The target is the alpha subunit of a bacterial sulfopyruvate decarboxylase.

Target sequence: MIDGDEFVQSLQAMGVNFFTGVPDSILGGIIAELMNRGLYIPAVREDEAVGMAAGAYMAGKMPAVLMQNSGLGTSLNTLISLNMIYRQPCILIVSWRGYGGKDAPEHLIMGQVLPQFLDTMTIPHRTLSEKTAKEDFAWVADVYHNRRIPVALLITKGVVKGLHP

Starting minibinder sequence: SDREERIRRRNDYILRLMILRQELKDKLEVLRLATDPDSPFSSLFTPSDIENLIKEIVKIAKEIVKTAKLLAEHDRQ

Modelled complex:
């Protein structure tokens, strides 16, 4: 499993200096490390977090937004505007609830359609693998810096170390 | 240092509460929709699914109370 400290260092190494989102258990180890560094700005809703990221980008920052996959639905209108109208990149760190068809019933539908949903929004995406993590982060940085569009890194359960008991 | 470790432990309790409270809010909304006969969402849930959802809600609520007590105890040291 990737340690939360390693994950945050990888984001900072590509230039990320603004972190917001809505708390999620799959992302807990990342959020804990961000909080310990004084870097985490929690939002009430995912569309608010995307809006704050847009503001941060306009202020010269490199934003990342942490959310669960259902938050993409909440943020749909804002994300379309960022990608299509204003061309404002941000890094979306998205927990993939319902991956592999195992989760509570409310997560199964969104879990099944997550890649197609991102494709419809024209958001490039990659699922983080511990085996290829360096390449996955390098790819995210390349899309962000060179294509200047929103890019999603998808996190499945068990890839990033969670909160300790 | 010991001070840094205490701050990290406090942050862990706070984050745990934030996650649990978000999960509780989400599960309660699912229960509301699943038990609304006018909602098309209700057809996705069997009576067994409802029982499991309620069990999960109770478990989350208990963990919130437990975690809040641990944070209060930590803050008194």
């Amino acid at each position: 499993m990737i340690d939360g400290d390693e994950f945050v260092q990888s984001l900072q190494a590509m230039g990320v200096n603004f972190f917001t989102g809505v708390p999620d258990s799959i992302l807990g180890g990342i959020i804990a490390e961000l909080m310990n560094r004084g870097l985490y700005i929690p939002a009430v809703r995912e569309d608010e977090a995307v809006g704050m990221a847009a503001g941060a980008y306009m202020a010269g920052k490199m934003p990342a937004v942490l959310m669960q996959n259902s938050g993409l639905g909440t943020s749909l209108n804002t994300l379309i505007s960022l990608n299509m109208i204003y061309r404002q990149p941000c890094i979306l760190i998205v927990s993939w609830r319902g991956y592999g068809g195992k989760d509570a019933p409310e997560h199964l539908i969104m879990g099944q359609v997550l890649p197609q949903f991102l494709d419809t929004m024209t958001i490039p995406h990659r699922t983080l693998s511990e085996k290829t993590a360096k390449e996955d982060f390098a790819w995210v940085a390349d899309v962000y810096h060179n294509r200047r569009i929103p890019v999603a890194l998808l996190i499945t359960k068990g890839v990033v170390k969670g909160l300790h008991p | 240092s010991d001070r840094e470790e205490r701050i990290r432990r406090r942050n862990d309790y706070i984050l745990r509460l934030m996650i649990l409270r978000q999960e509780l809010k989400d599960k309660l909304e699912v229960l509301r929709l699943a038990t609304d006969p006018d909602s098309p969402f209700s057809s996705l849930f069997t009576p067994s699914d409802i029982e499991n959802l309620i069990k999960e809600i109770v478990k989350i609520a208990k963990e919130i109370v437990k975690t809040a007590k641990l944070l209060a105890e930590h803050d008194r040291q």

All structures and binding effects described here are computed, and none is an experimental measurement.

R8I+L15D+R16G ranks far lower than the starting design, which remains the incumbent. In the incumbent's first helix, Arg8 touches target Asn36, Leu15 rests against target Ile31, Ala32, Met35 and Leu163, and Arg16 meets target Leu163 and Pro165 while hydrogen-bonding to the His164 backbone. The variant cannot be placed reliably, but a carboxylate in a nonpolar patch and a helix-weakening glycine are both plausible liabilities.

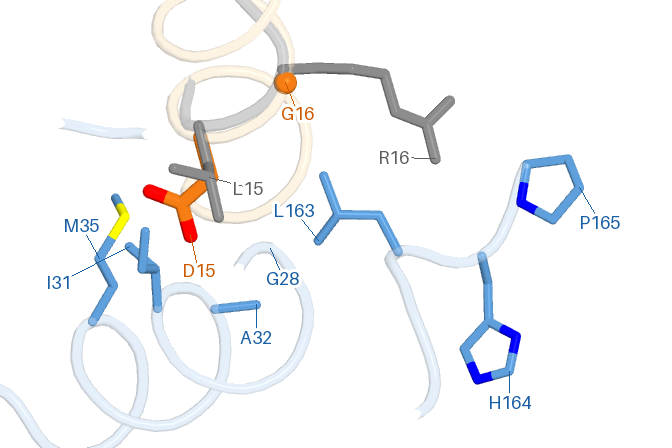
L15D and R16G, laid onto the earlier design's pose near target Ile31, Met35, Leu163 and His164, with old side chains gray, new ones orange and target residues blue. In every panel, a dashed line is a polar contact in that particular model; some don't hold up in repeat predictions, and the text doesn't count them.

Predicted affinity is much lower for L15M+E23T, whose binding mode is uncertain. Methionine keeps position 15 hydrophobic but is longer and more flexible than leucine. Binder Glu23 only grazes target Ser25, though a β-branched threonine there could weaken the helix.

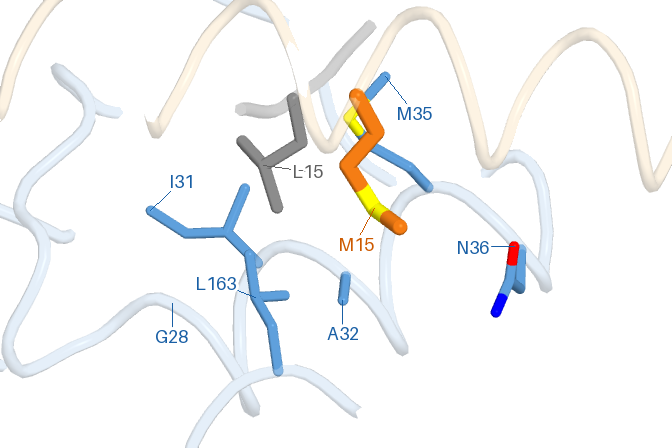
L15M beside target Ile31, Ala32, Met35 and Leu163.

R8D+R16Q+Q22L is a far poorer predicted binder and has no dependable pose. It shortens both arginines, which reach target Asn36 and the Leu163–Pro165 segment, and removes their positive charge. Binder Gln22, which lies against target Val22, also becomes nonpolar. The effects cannot be separated.

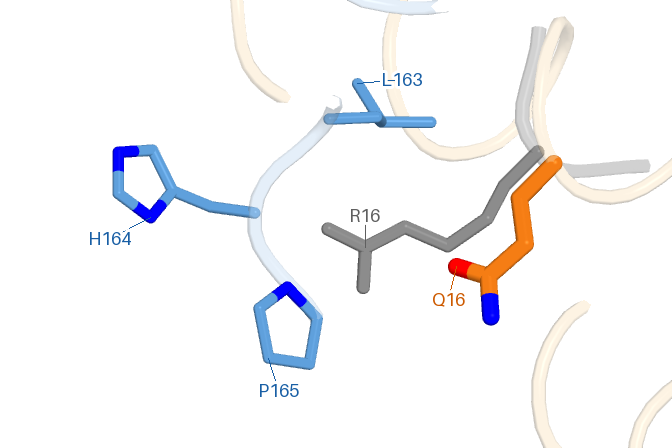
R16Q beside target Leu163, His164 and Pro165.

L15V+I19A+F45Y ranks lower, again without a trustworthy pose. Shrinking binder Leu15 and Ile19 probably leaves gaps, the latter over target Pro23, Asp24 and Ser25. The third mutation adds a hydroxyl to Phe45, the binder loop residue that sits against target Pro105.

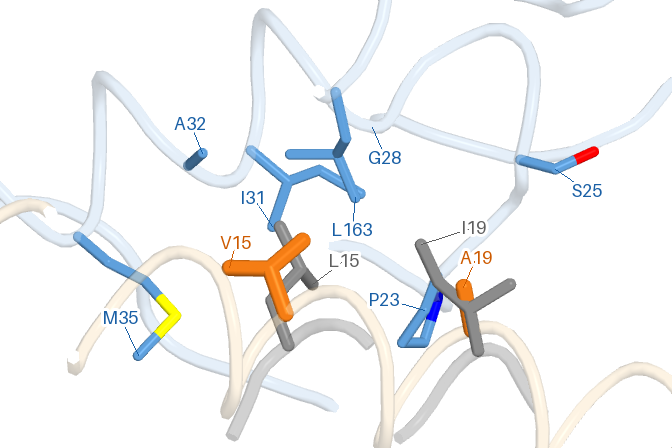
L15V and I19A near target Pro23, Ser25, Ile31 and Met35.

With L15T+R16T+I19Y, predicted affinity is far lower and the placement is unresolved. Threonine offers less nonpolar surface than binder Leu15 and less reach than Arg16, while tyrosine may be too bulky for the site Ile19 occupies along target Pro23–Ser25.

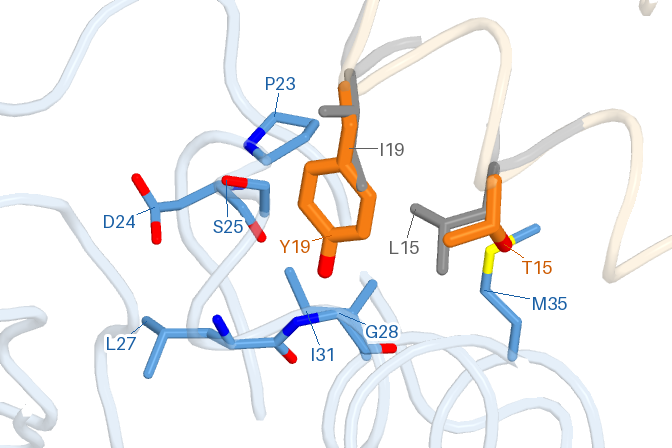
L15T and I19Y, laid onto the earlier design's pose near target Pro23, Asp24, Ser25 and Ile31.

D12Y+R16K+Q22E is a better predicted binder and becomes the incumbent. Binder Asp12 only brushed target Ala32 and Leu163, whereas Tyr12 lies along Leu163, His164 and Pro165. Lys16 gives up the arginine's backbone hydrogen bond and retains only a faint contact with Leu163, and Glu22 still touches target Val22. The aromatic ring appears to take over the target's C-terminal segment from Arg16, although no variant isolates its contribution.

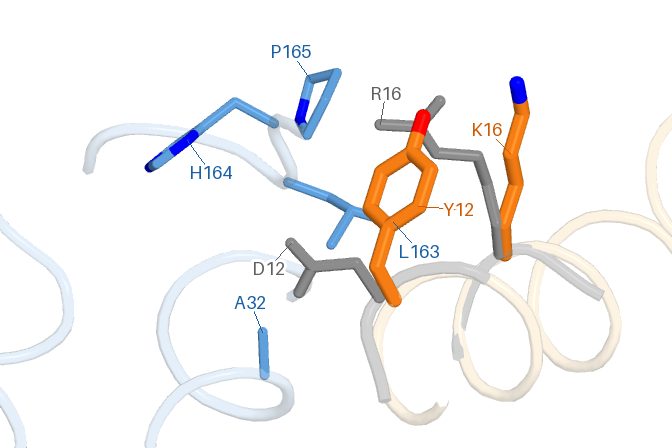
D12Y and R16K beside target Leu163, His164 and Pro165.

I7R+V30A+L70A ranks higher still and is carried forward. Binder Ala30 touches target Glu106 just as valine did, and positions 7 and 70 have no persistent target contact before or after. The contacts therefore do not explain the gain, though alanine does suit a helix better than valine.

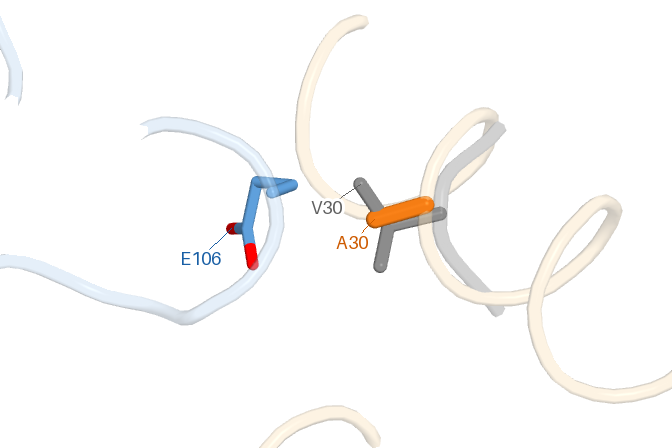
V30A beside target Glu106.

Predicted affinity is lower for D26Y+F45V+D49E. Binder Tyr26 trades the aspartate's hydrogen bond to target Gln68 for packing against Gln68, Ser70 and His107. Val45 loses the phenylalanine's contact with target Pro105, and Glu49 loses the aspartate's marginal one. Binder Ala30 also parts from target Glu106, and binder Glu22 comes close to the like-charged target Glu46. The new ring evidently does not offset these changes.

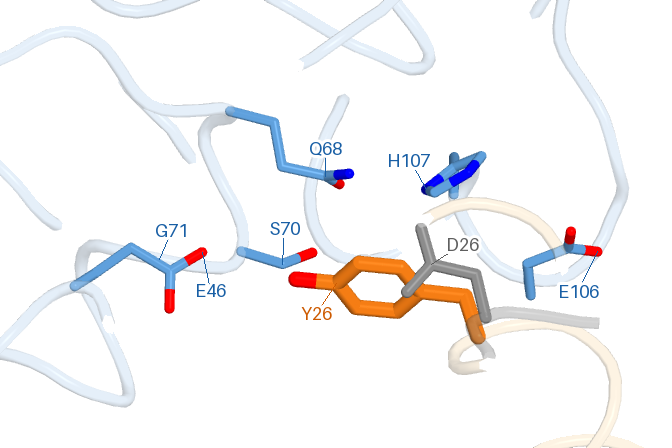
D26Y among target Gln68, Ser70, Glu106 and His107.

Y12D+A30L+D49Q ranks far below the incumbent and gives no reliable complex. It removes the ring from target Leu163–Pro165, now without Arg16 to cover that segment, which may account for much of the loss. It also enlarges binder residue 30 next to target Glu106 and neutralizes binder Asp49 near target Pro105.

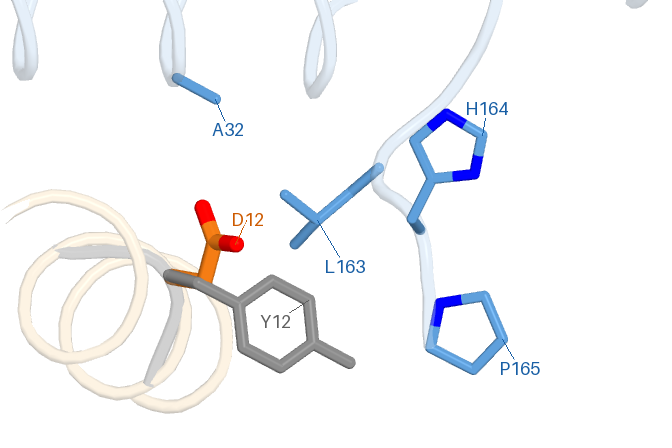
Y12D beside target Leu163, His164 and Pro165.

R8L+L15I+D49M is a much poorer predicted binder, although most contacts survive. Binder Leu8 still touches target Asn36, and Met49 now rests against target Pro105. Ile15 keeps target Ile31, Ala32, Met35 and Leu163 but loses Pro23, which Leu15 reaches in the incumbent; binder Glu22 picks up that contact. Altered branching at position 15 or the lost charge at position 8 could matter, but the contacts hardly explain so large a drop.

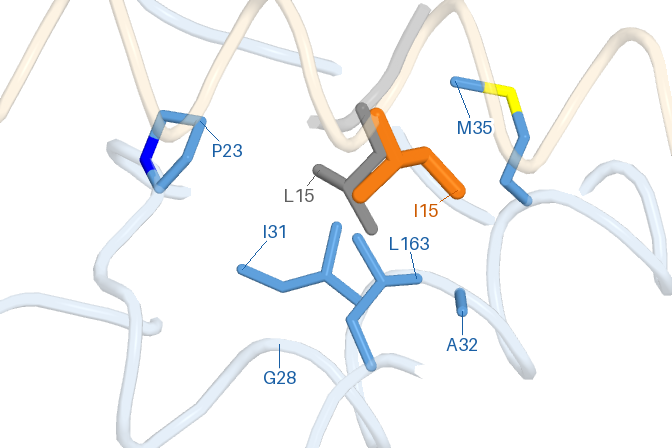
L15I among target Pro23, Ile31, Ala32, Met35 and Leu163.

For A30V+K66E+H74N, predicted affinity is lower. Binder Val30 keeps the contact with target Glu106, binder Ile19 gains one with target Pro23, and positions 66 and 74 in the second helix stay clear of the target. The result agrees with a preference for alanine over valine or leucine at position 30, but the accompanying mutations leave this unproven.

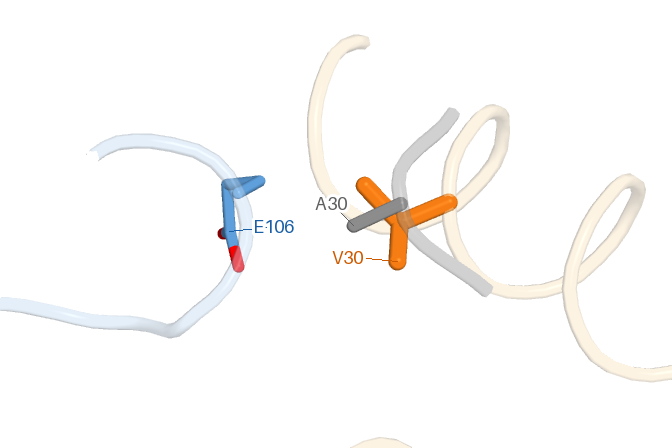
A30V beside target Glu106.

L15R+D26P ranks much lower, and its pose is undetermined. Arginine brings a long, charged side chain to the nonpolar patch around target Ile31 and Met35. Proline cannot reproduce the hydrogen bond from binder Asp26 to target Gln68 and is likely to distort the first helix.

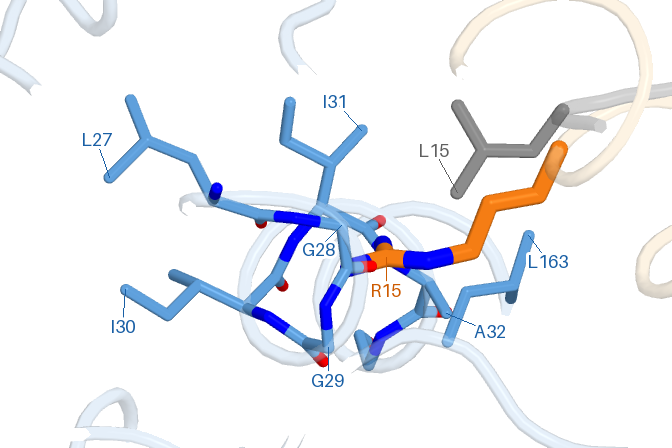
L15R, laid onto the earlier design's pose near target Gly28, Ile31, Ala32 and Leu163.

Despite its conservative chemistry, R8K+N11D has far lower predicted affinity and no well-defined binding mode. In the incumbent, binder Arg8 touches target Asn36, while Asn11 hydrogen-bonds to Asn36 and lies against target Met35. Aspartate lacks the amide's hydrogen-bond donor and puts a charge beside methionine, and lysine lacks the broad guanidinium group. Either could unsettle this end of the interface.

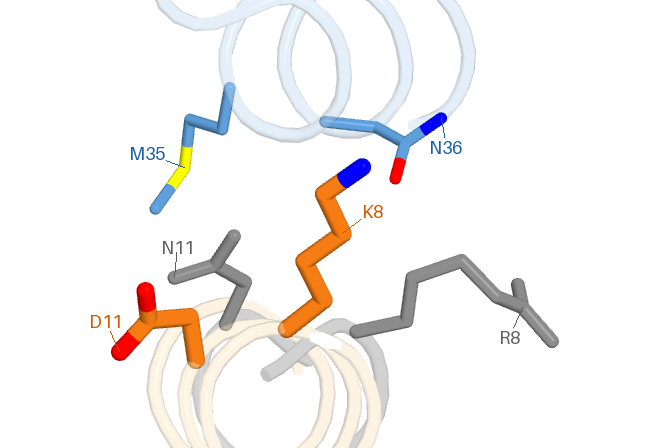
N11D and R8K beside target Met35 and Asn36.

D26E+K55R+K62A ranks about level with the incumbent and is not adopted. The longer binder Glu26 keeps the hydrogen bond to target Gln68 and adds one to His107, while positions 55 and 62 make no lasting target contact. Either acid seems acceptable at position 26, and the extra bond brings no evident net benefit.

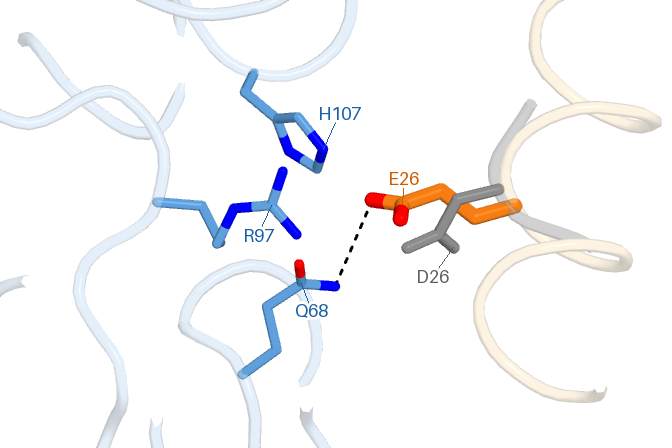
D26E near target Gln68, Arg97 and His107.

Predicted affinity is higher for L44Y+I54K, which becomes the incumbent. In the binder loop, Leu44 touched target Ile109. Tyr44 keeps that contact, lies against target Pro105 and hydrogen-bonds to its backbone, presumably through the hydroxyl. Binder Leu15 also gains packing against target Gly28, and binder Lys27 against target Glu106. Position 54 stays off the interface, so the tyrosine is the likelier contributor, though it is not tested alone.

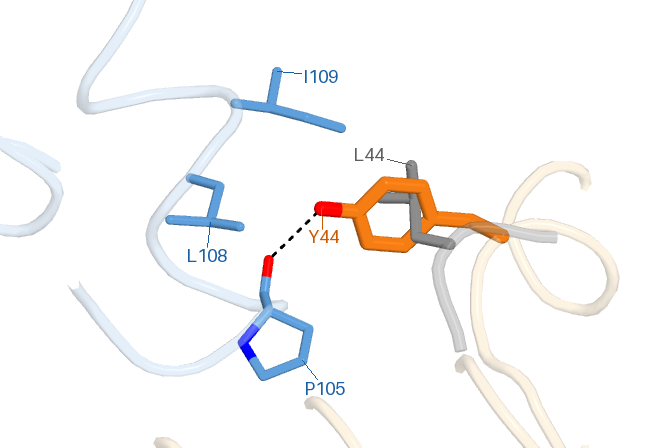
L44Y beside target Pro105, Leu108 and Ile109.

E22Q+F41L is a poorer predicted binder than this incumbent. Binder Gln22 still touches target Val22, and Leu41 skims target Ile109 as phenylalanine did. The losses lie elsewhere: binder Tyr44 gives up both its hydrogen bond and its packing with target Pro105, and binder Lys27 no longer packs against target Glu106. Phe41 may help position the loop, but a role for the charge on Glu22 cannot be excluded.

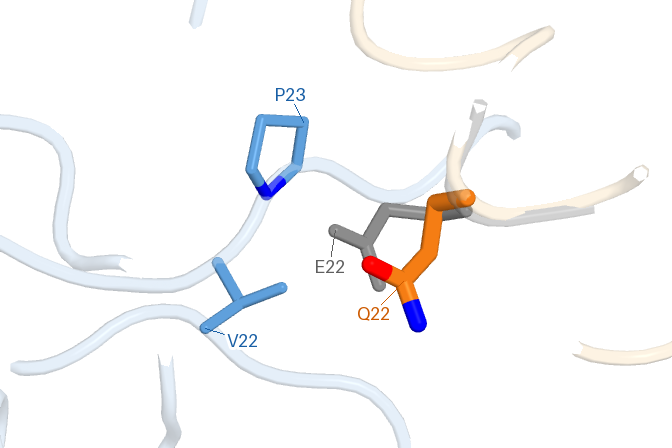
E22Q beside target Val22 and Pro23.

The best design overall carries I7R+D12Y+R16K+Q22E+V30A+L44Y+I54K+L70A. It ranks far higher than the starting design, and its interface is predicted with confidence.

Final sequence: SDREERRRRRNYYILKLMILREELKDKLEALRLATDPDSPFSSYFTPSDIENLKKEIVKIAKEIVKTAKALAEHDRQ

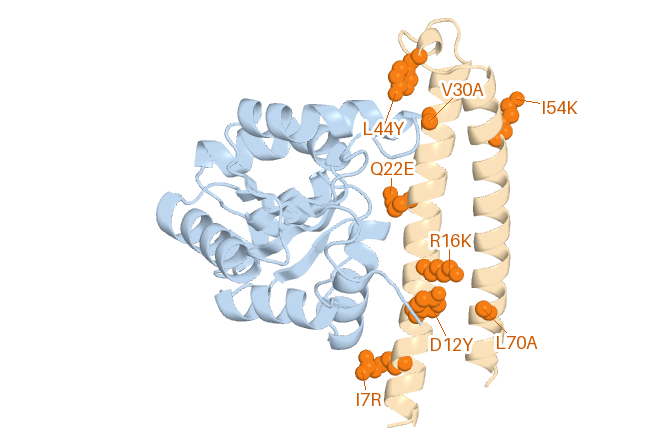
The whole final complex, with the target pale blue, the binder pale orange and side chains that differ from the start shown as orange spheres.

The predictions favor a binder whose first helix covers the target's nonpolar patch at Pro23, Gly28, Ile31, Ala32, Met35 and Leu163. Leucine at binder position 15 is central, flanked by the hydrophobic Ile14, Met18 and Ile19. Every variant that replaces it ranks lower, though each also carries other mutations. An aromatic residue at binder position 12 suits target Leu163–Pro165. Nearby, the favored side chains are hydrogen-bond donors: in the final model, binder Asn11 bonds to target Asn36, Arg7 reaches that residue's backbone, and Arg8 forms a salt bridge with target Glu33.

Farther along the binder, the predictions favor keeping Glu22 against target Val22, an acid at position 26 for target Gln68, Lys27 for a salt bridge with target Glu106, and a small residue at position 30. In the binder loop, Tyr44 and Phe45 supply rings against target Pro105, with the tyrosine adding a backbone hydrogen bond and Phe41 possibly giving support. The changes to avoid, all judged from combined mutations, are charged or reshaped side chains at position 15, replacement of Arg8 or Asn11, glycine or proline within the first helix, and loss of the aromatic residues at either end of the interface.